# Nanobody design against a Chitinophagaceae DUF4907 protein

The target is a DUF4907 domain-containing protein from Chitinophagaceae, and the sequence used here may be just one domain of it.

Target sequence: MIFAVTQYYKHSNNNIVLNTRLTKSGWGYDIYVKGKLFITQDNIPSIIGNKAFKTEEDAKKIGNLMVLKMKQNQIPNITEQELDSCNITR

The binder is a 122-residue nanobody (VHH), numbered sequentially along its chain rather than by an antibody scheme.

Starting design: DVQLVESGGGSVQAGGSLRLSCAASGRSVDDYTIAWFRQAPGKEREFVVAIAPELGLTSYADSVKGRFTISVDNAKDTVYLQMNSLKPEDTAVYYCAASGLLSIKEEEFDYWGLGTQVTVSS

Backbone model:
């Protein structure tokens, strides 16, 4: 059953969790795998100046892109071109 | 804390192969992202390849894709870098490094080996 398999996978194998969080300087996110923290991103990746994301939406876009890359068996890295493609406000 | 010791460096003709080893002690390699960085004379240190053994994730610099392969032997807490089809531009000191986070960015790596020299002659 597709539904039963999906529910089992979500409960027993919720391997990658993205949590956005608000800091004093703006938005960031954390990525956990099996409850262990693997990525903490306080600032927009790949730009100079330690600038936080201005919106939760922008943080989610880039966090989700990192999760997608992890699901593709890659250690996630975000390029400036990818920031531009996602229309990330700097 | 984890301690890292590189070995396997040496001299080889272009087109040859070498295998580097990075032996970890103090903590399991499963606790870390393990990466190889390299620094050629007069150049900035650059990312080569990384593996997150617990997650089975890898990342390769474009310049080494298809030629280099990273692997891990968990029983020996050792990460290997198989380098094939070596070119003179691969000449560098190769450093093994470890990070508690998933990253390929040099500044996120807290633990470093002393490096092993690889020389590829024409």
């Amino acid at each position: 059953m597709i539904f039963a398999v999906t529910q089992y996978y979500k409960h027993s194998n919720n391997n990658i969790v993205l949590n956005t969080r608000l800091t004093k300087s703006g938005w960031g996110y954390d990525i956990y795998v099996k409850g262990k923290l693997f990525i903490t991103q306080d600032n927009i990746p790949s730009i100079i100046g330690n600038k936080a994301f201005k919106t939760e939406e922008d943080a989610k876009k880039i966090g989700n892109l990192m999760v997608l890359k992890m699901k593709q068996n890659q250690i996630p890295n975000i390029t400036e071109q990818e920031l531009d493609s996602c229309n990330i406000t700097r | 804390d984890v301690q890292l010791v590189e070995s396997g460096g040496g001299s080889v003709q272009a087109g040859g192969s070498l295998r580097l080893s990075c032996a970890a002690s103090g903590r399991s390699v499963d606790d870390y992202t393990i990466a190889w960085f390299r620094q050629a004379p007069g150049k900035e240190r650059e990312f080569v390849v990384a593996i997150a053994p617990e997650l089975g994730l890898t990342s390769y610099a474009d310049s080494v894709k298809g030629r280099f392969t990273i692997s891990v032997d968990n029983a020996k807490d050792t990460v290997y870098l198989q380098m094939n089809s070596l070119k003179p531009e691969d000449t560098a000191v190769y450093y093994c490094a470890a990070s508690g986070l998933l990253s390929i960015k040099e500044e996120e790596f807290d633990y470093w080996g002393l490096g092993t020299q690889v020389t590829v002659s024409s």

The site on the target combines strand residues Val33 and Lys36 to Thr40, Met70 in a helix, and loop residues Ser46 and Asn73 to Asn77. Every structure and binding outcome here comes from computation rather than experiment. Each variant adds one binder mutation to the best design so far and is compared with it.

## Glycine 56 to alanine

Binder Gly56, in CDR2, only grazes target Asn73. According to the structural model, mutating it to alanine leaves binding essentially unaffected. Alanine makes the same marginal contact, so its methyl group seems to add little, and glycine stays.

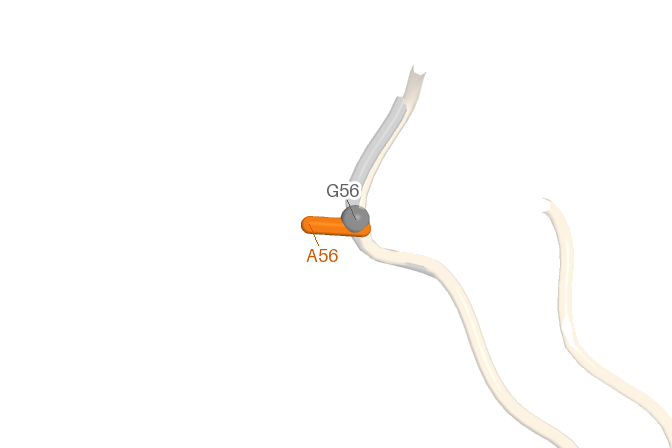
Glycine 56 to alanine, with the old residue in gray and the new in orange; target residues, blue in these close-ups, are too distant to appear here. Only one of the repeated predictions is pictured each time, with dashes for its possible hydrogen bonds; only those that persist from model to model count as bonds in the text.

## Serine 59 to tyrosine

Binder Ser59, in CDR2, rests against target Ile75. The tyrosine variant is set against the best design so far, and its predicted binding is far inferior. No reliable binding pose emerges, perhaps because the ring is too large for the space beside Ile75. Serine is retained.

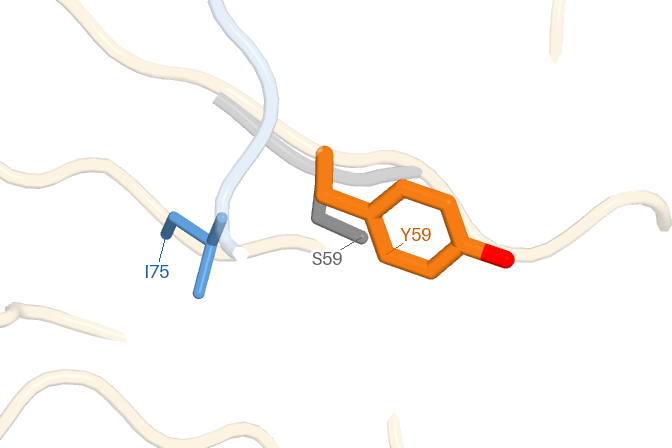
Serine 59 to tyrosine, overlaid on the earlier pose, with target Ile75.

## Threonine 33 to aspartate

Binder Thr33, in CDR1, makes slight contact with target Ile75. Our model suggests that aspartate here severely hinders recognition of the target. The variant has no dependable pose and is dropped. A charge next to a hydrophobic side chain may lose contact with water without gaining a partner.

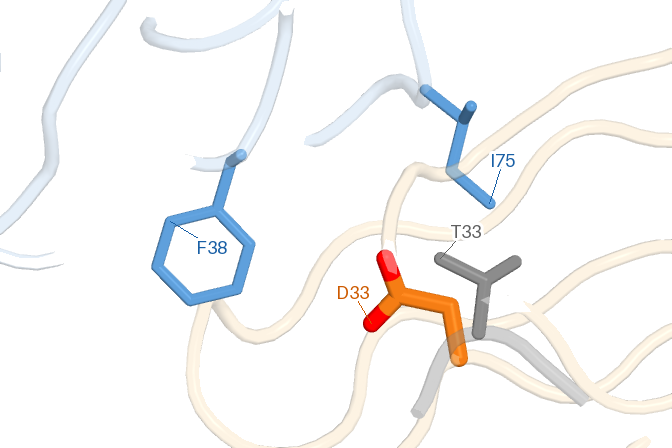
Threonine 33 to aspartate, overlaid on the earlier pose, with target Phe38 and Ile75.

## Leucine 55 to methionine

Binder Leu55, in CDR2, lies against target Val33 and Phe38. The predicted effect of methionine on binding is detrimental, and the complex can no longer be modelled with confidence. Both side chains are hydrophobic, so leucine's branched shape may fit better than a flexible, unbranched chain. Leucine stays.

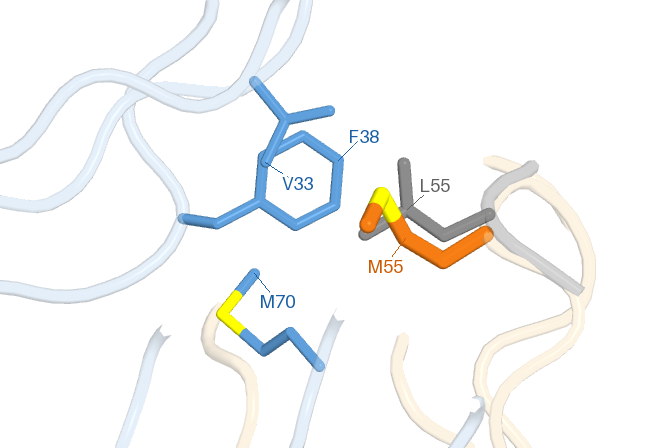
Leucine 55 to methionine, with target Val33, Phe38 and Met70.

## Threonine 33 to arginine

This variant puts arginine in place of binder Thr33, at the edge of target Ile75. Basically, the mutation pushes predicted binding sharply downward. The pose is uncertain, and threonine is kept. Since both charges fare badly here, the position probably prefers a small, neutral residue.

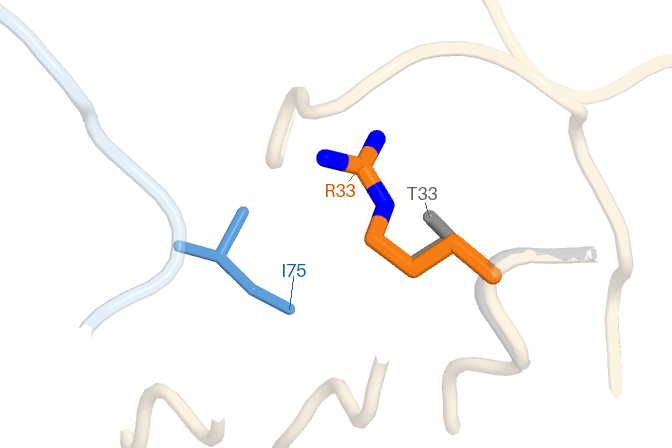
Threonine 33 to arginine, overlaid on the earlier pose, with target Ile75.

## Serine 59 to isoleucine

Isoleucine replaces binder Ser59, which sits against target Ile75. By the model's reckoning, this variant is a much weaker binder than the best design so far. It finds no convincing pose and is set aside. Despite the hydrophobic neighbor, a bulky, branched side chain seems to fit poorly here.

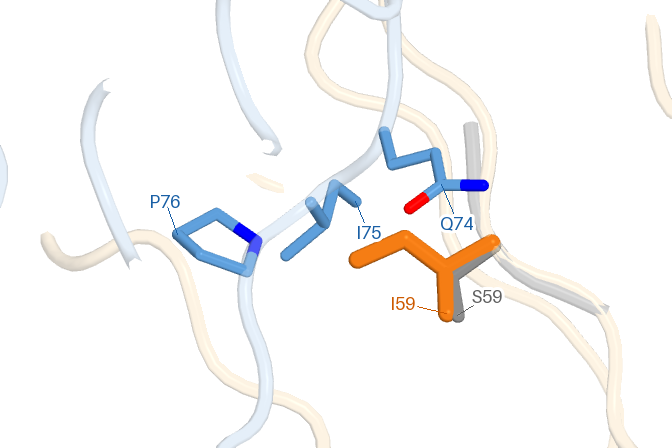
Serine 59 to isoleucine, overlaid on the earlier pose, with target Gln74, Ile75 and Pro76.

## Alanine 52 to arginine

Binder Ala52, in CDR2, just brushes target Ile75. According to the structural model, mutating it to arginine increases binding, and this becomes the best design so far. Arg52 reaches target Phe38, where its long side chain can lie against the ring. It also brings a positive charge near target Lys36, a repulsion that the added packing may outweigh.

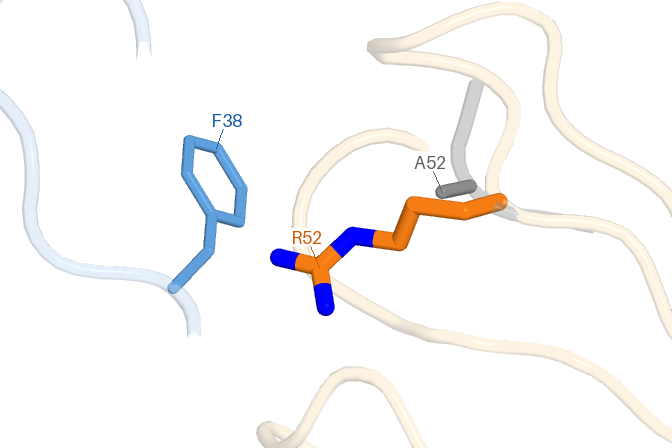
Alanine 52 to arginine, with target Phe38.

## Glutamate 54 to arginine

Binder Glu54, in CDR2, forms a salt bridge with target Lys36 and touches target Phe38. When the arginine variant is set against the best design so far, its computed binding proves far inferior. No trustworthy pose remains. The reversal likely trades an attraction for a repulsion, crowding another positive charge near Lys36 and binder Arg52. Glutamate is retained.

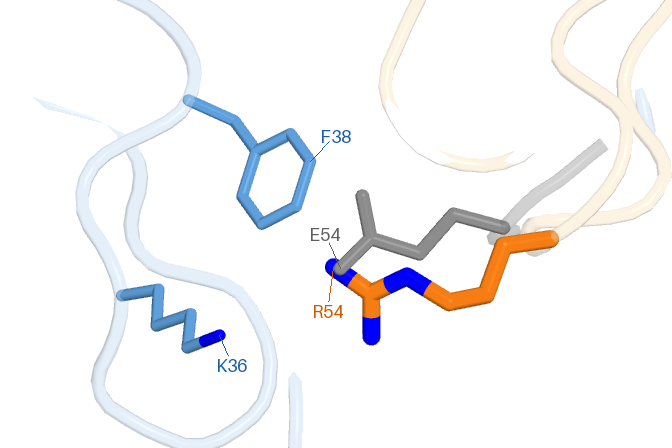
Glutamate 54 to arginine, with target Lys36 and Phe38.

## Serine 59 to asparagine

In the Arg52 design, binder Ser59 has only a faint contact with target Ile75. Our model suggests that asparagine here enhances recognition of the target, and the mutation is carried forward.

Asn59 forms a hydrogen bond to the backbone of Ile75. Binder Leu102 also regains a backbone hydrogen bond with target Phe38 that was present in the starting design. A compact amide can apparently reach the target's main chain without the crowding suspected for tyrosine and isoleucine, although those were tried before Arg52 was added.

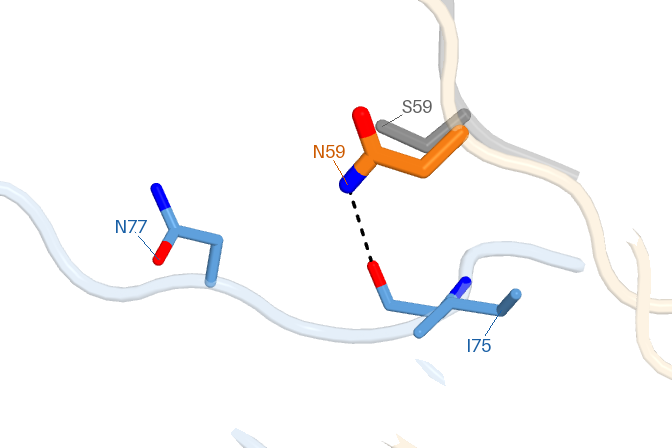
Serine 59 to asparagine, with target Ile75 and Asn77.

## Leucine 102 to tyrosine

Binder Leu102, in CDR3, nestles among target Phe38, Ile39, Met70, Ile75 and Pro76, and its backbone hydrogen-bonds to that of Phe38. The modelled effect of tyrosine on binding is strongly detrimental. The variant cannot be placed reliably, so leucine stays. This hydrophobic hollow probably has no room for a larger ring with a polar tip.

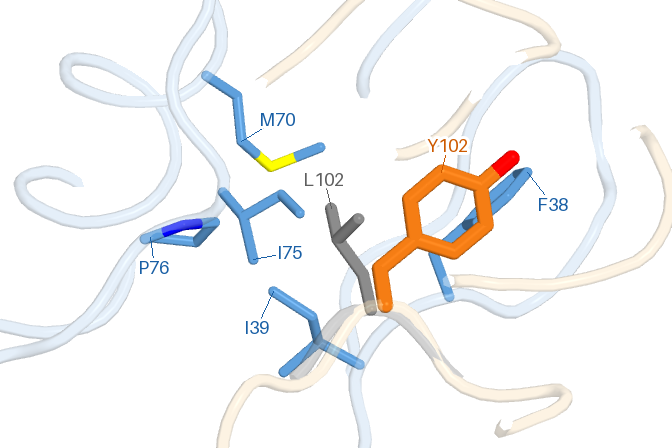
Leucine 102 to tyrosine, overlaid on the earlier pose, with target Phe38, Ile39, Met70, Ile75 and Pro76.

## Arginine 52 to tyrosine

Binder Arg52 lies on target Phe38, close to the like charge of target Lys36. Replacing it with tyrosine pushes predicted binding far downward, and arginine is kept.

Tyr52 still contacts Phe38, and binder Asn59 gains packing against target Ile75. However, binder Leu102 loses its backbone hydrogen bond to Phe38 and its contacts with target Met70 and Ile75. Touching Phe38 is evidently not enough: a rigid ring may displace CDR3 where flexible arginine does not.

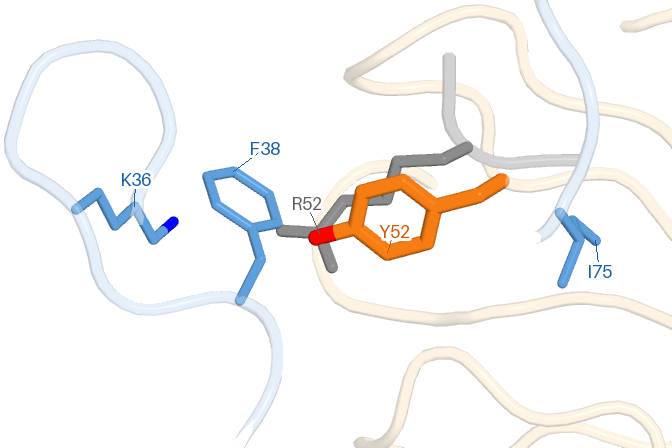
Arginine 52 to tyrosine, with target Lys36, Phe38 and Ile75.

## Glycine 100 to methionine

Binder Gly100, in CDR3, has no consistent contact with the target. By the model's reckoning, the methionine variant is about as good a binder as the best design so far. Methionine does not engage the target either, which may explain the tolerance. The mutation is not adopted.

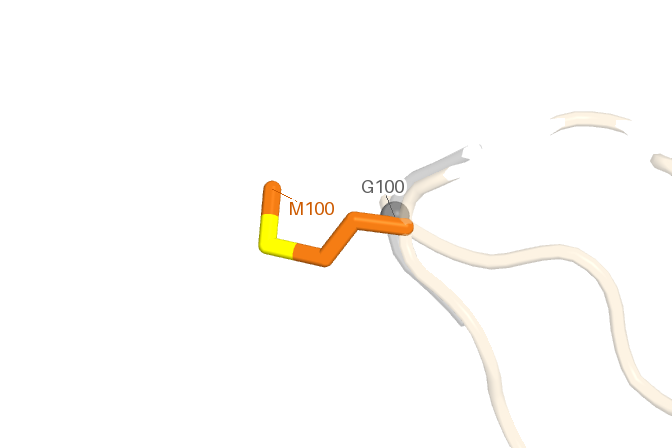
Glycine 100 to methionine, with no target residue near enough to draw.

## Leucine 55 to glutamate

Glutamate replaces binder Leu55, which covers target Val33 and Phe38. According to the structural model, this greatly decreases binding. The variant lacks a credible pose and is discarded. A carboxylate likely suits this nonpolar patch even less than methionine, which at least preserves the hydrophobic character.

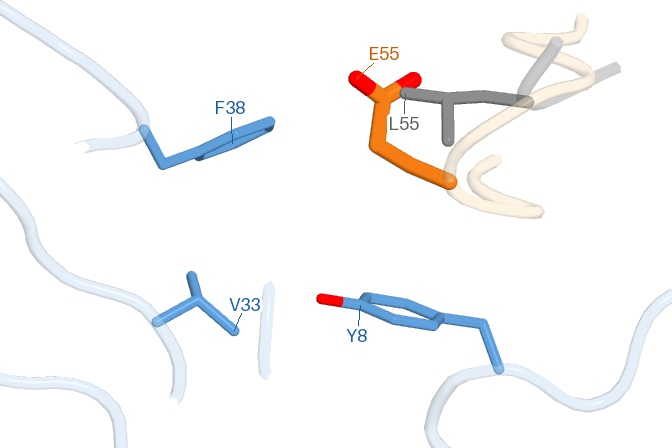
Leucine 55 to glutamate, with target Tyr8, Val33 and Phe38.

## Glycine 56 to alanine, with Arg52 and Asn59

Binder Gly56 still skims target Asn73 when alanine is tried in this newer background. Set against the best design so far, the variant is practically indistinguishable in predicted binding. Ala56 keeps the light contact, while binder Leu102 loses touch with target Pro76 at no evident cost. Glycine remains.

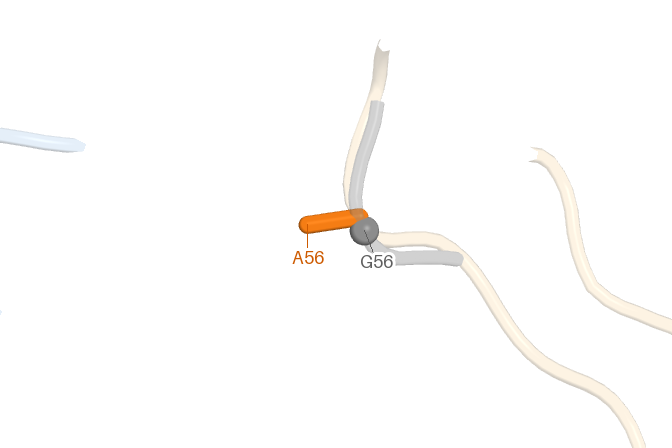
Glycine 56 to alanine, with no target residue within drawing range.

## Phenylalanine 109 to tyrosine

Binder Phe109, in CDR3, makes no lasting contact with the target. Our model suggests that tyrosine here enhances recognition, making this the best design so far.

Tyr109 has no steady target contact either, and two contacts disappear: binder Leu102 with target Pro76, and binder Ile104 with target Ile75. The contacts do not explain the gain. The added hydroxyl might influence the shape of CDR3, but that is conjecture.

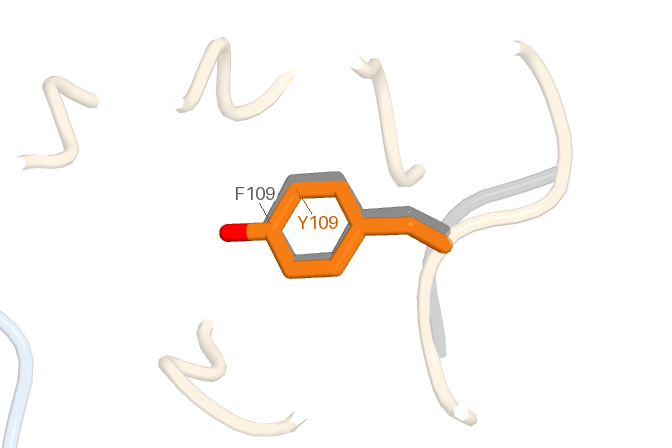
Phenylalanine 109 to tyrosine, with no target residue close enough to show.

## Alanine 50 to aspartate

Binder Ala50, in CDR2, lightly touches target Ile75. The computed effect of aspartate on binding is severely detrimental. No well-defined pose is found, and alanine stays. As at binder position 33, placing a charge beside Ile75 is a plausible cause.

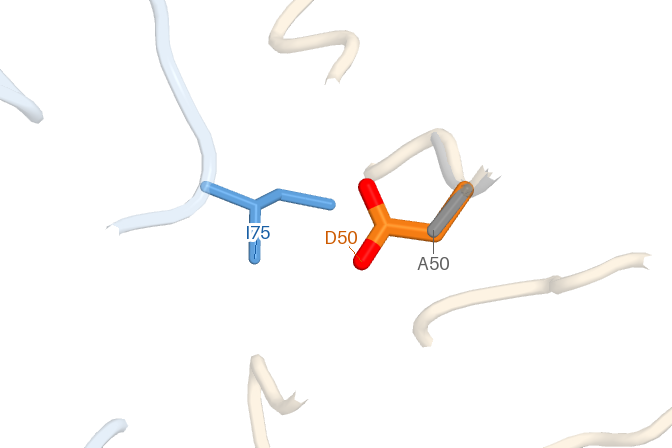
Alanine 50 to aspartate, overlaid on the earlier pose, with target Ile75.

## The final design

The best design overall carries three mutations: alanine 52 to arginine, serine 59 to asparagine and phenylalanine 109 to tyrosine. Its predicted binding is far better than that of the starting design, and its interface is modelled with confidence.

Final design: DVQLVESGGGSVQAGGSLRLSCAASGRSVDDYTIAWFRQAPGKEREFVVAIRPELGLTNYADSVKGRFTISVDNAKDTVYLQMNSLKPEDTAVYYCAASGLLSIKEEEYDYWGLGTQVTVSS

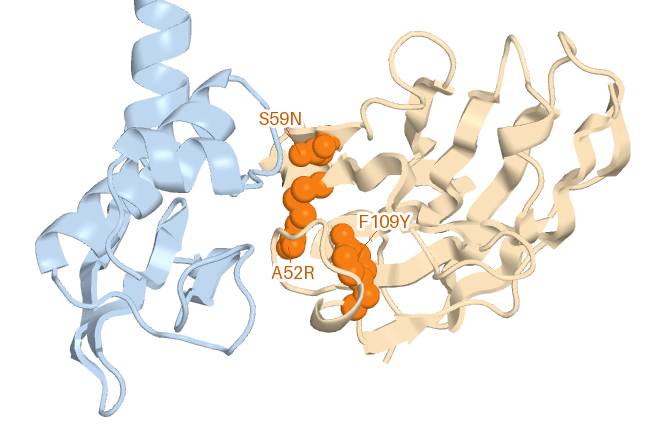
The whole final complex, with the target in pale blue, the binder in pale orange and the mutated side chains as orange spheres.

## What this target wants from a binder

The predictions favor a close hydrophobic fit around target Phe38 and Ile75, supplied by CDR2 and CDR3. Leucine is preferred at binder position 102, among target Phe38, Ile39, Met70 and Ile75, and at position 55, against target Val33 and Phe38. Binder Leu57, Leu101 and Ile104 add further packing, though none was varied.

Polar contacts complete the modelled interface. Binder position 54 favors an acidic partner for target Lys36, and position 59 a compact amide that bonds to the backbone of target Ile75. The backbone of binder Thr58 pairs with those of target Asn73 and Ile75, as binder Leu102 does with target Phe38. Long, flexible arginine suits binder position 52, and tyrosine is favored at 109 for unclear reasons.

The predictions argue against charges at binder positions 33, 50 and 55, methionine at 55, arginine at 54, isoleucine at 59, and tyrosine at 52, 59 or 102. Binder positions 56 and 100 tolerate the substitutions tried but gain nothing from them.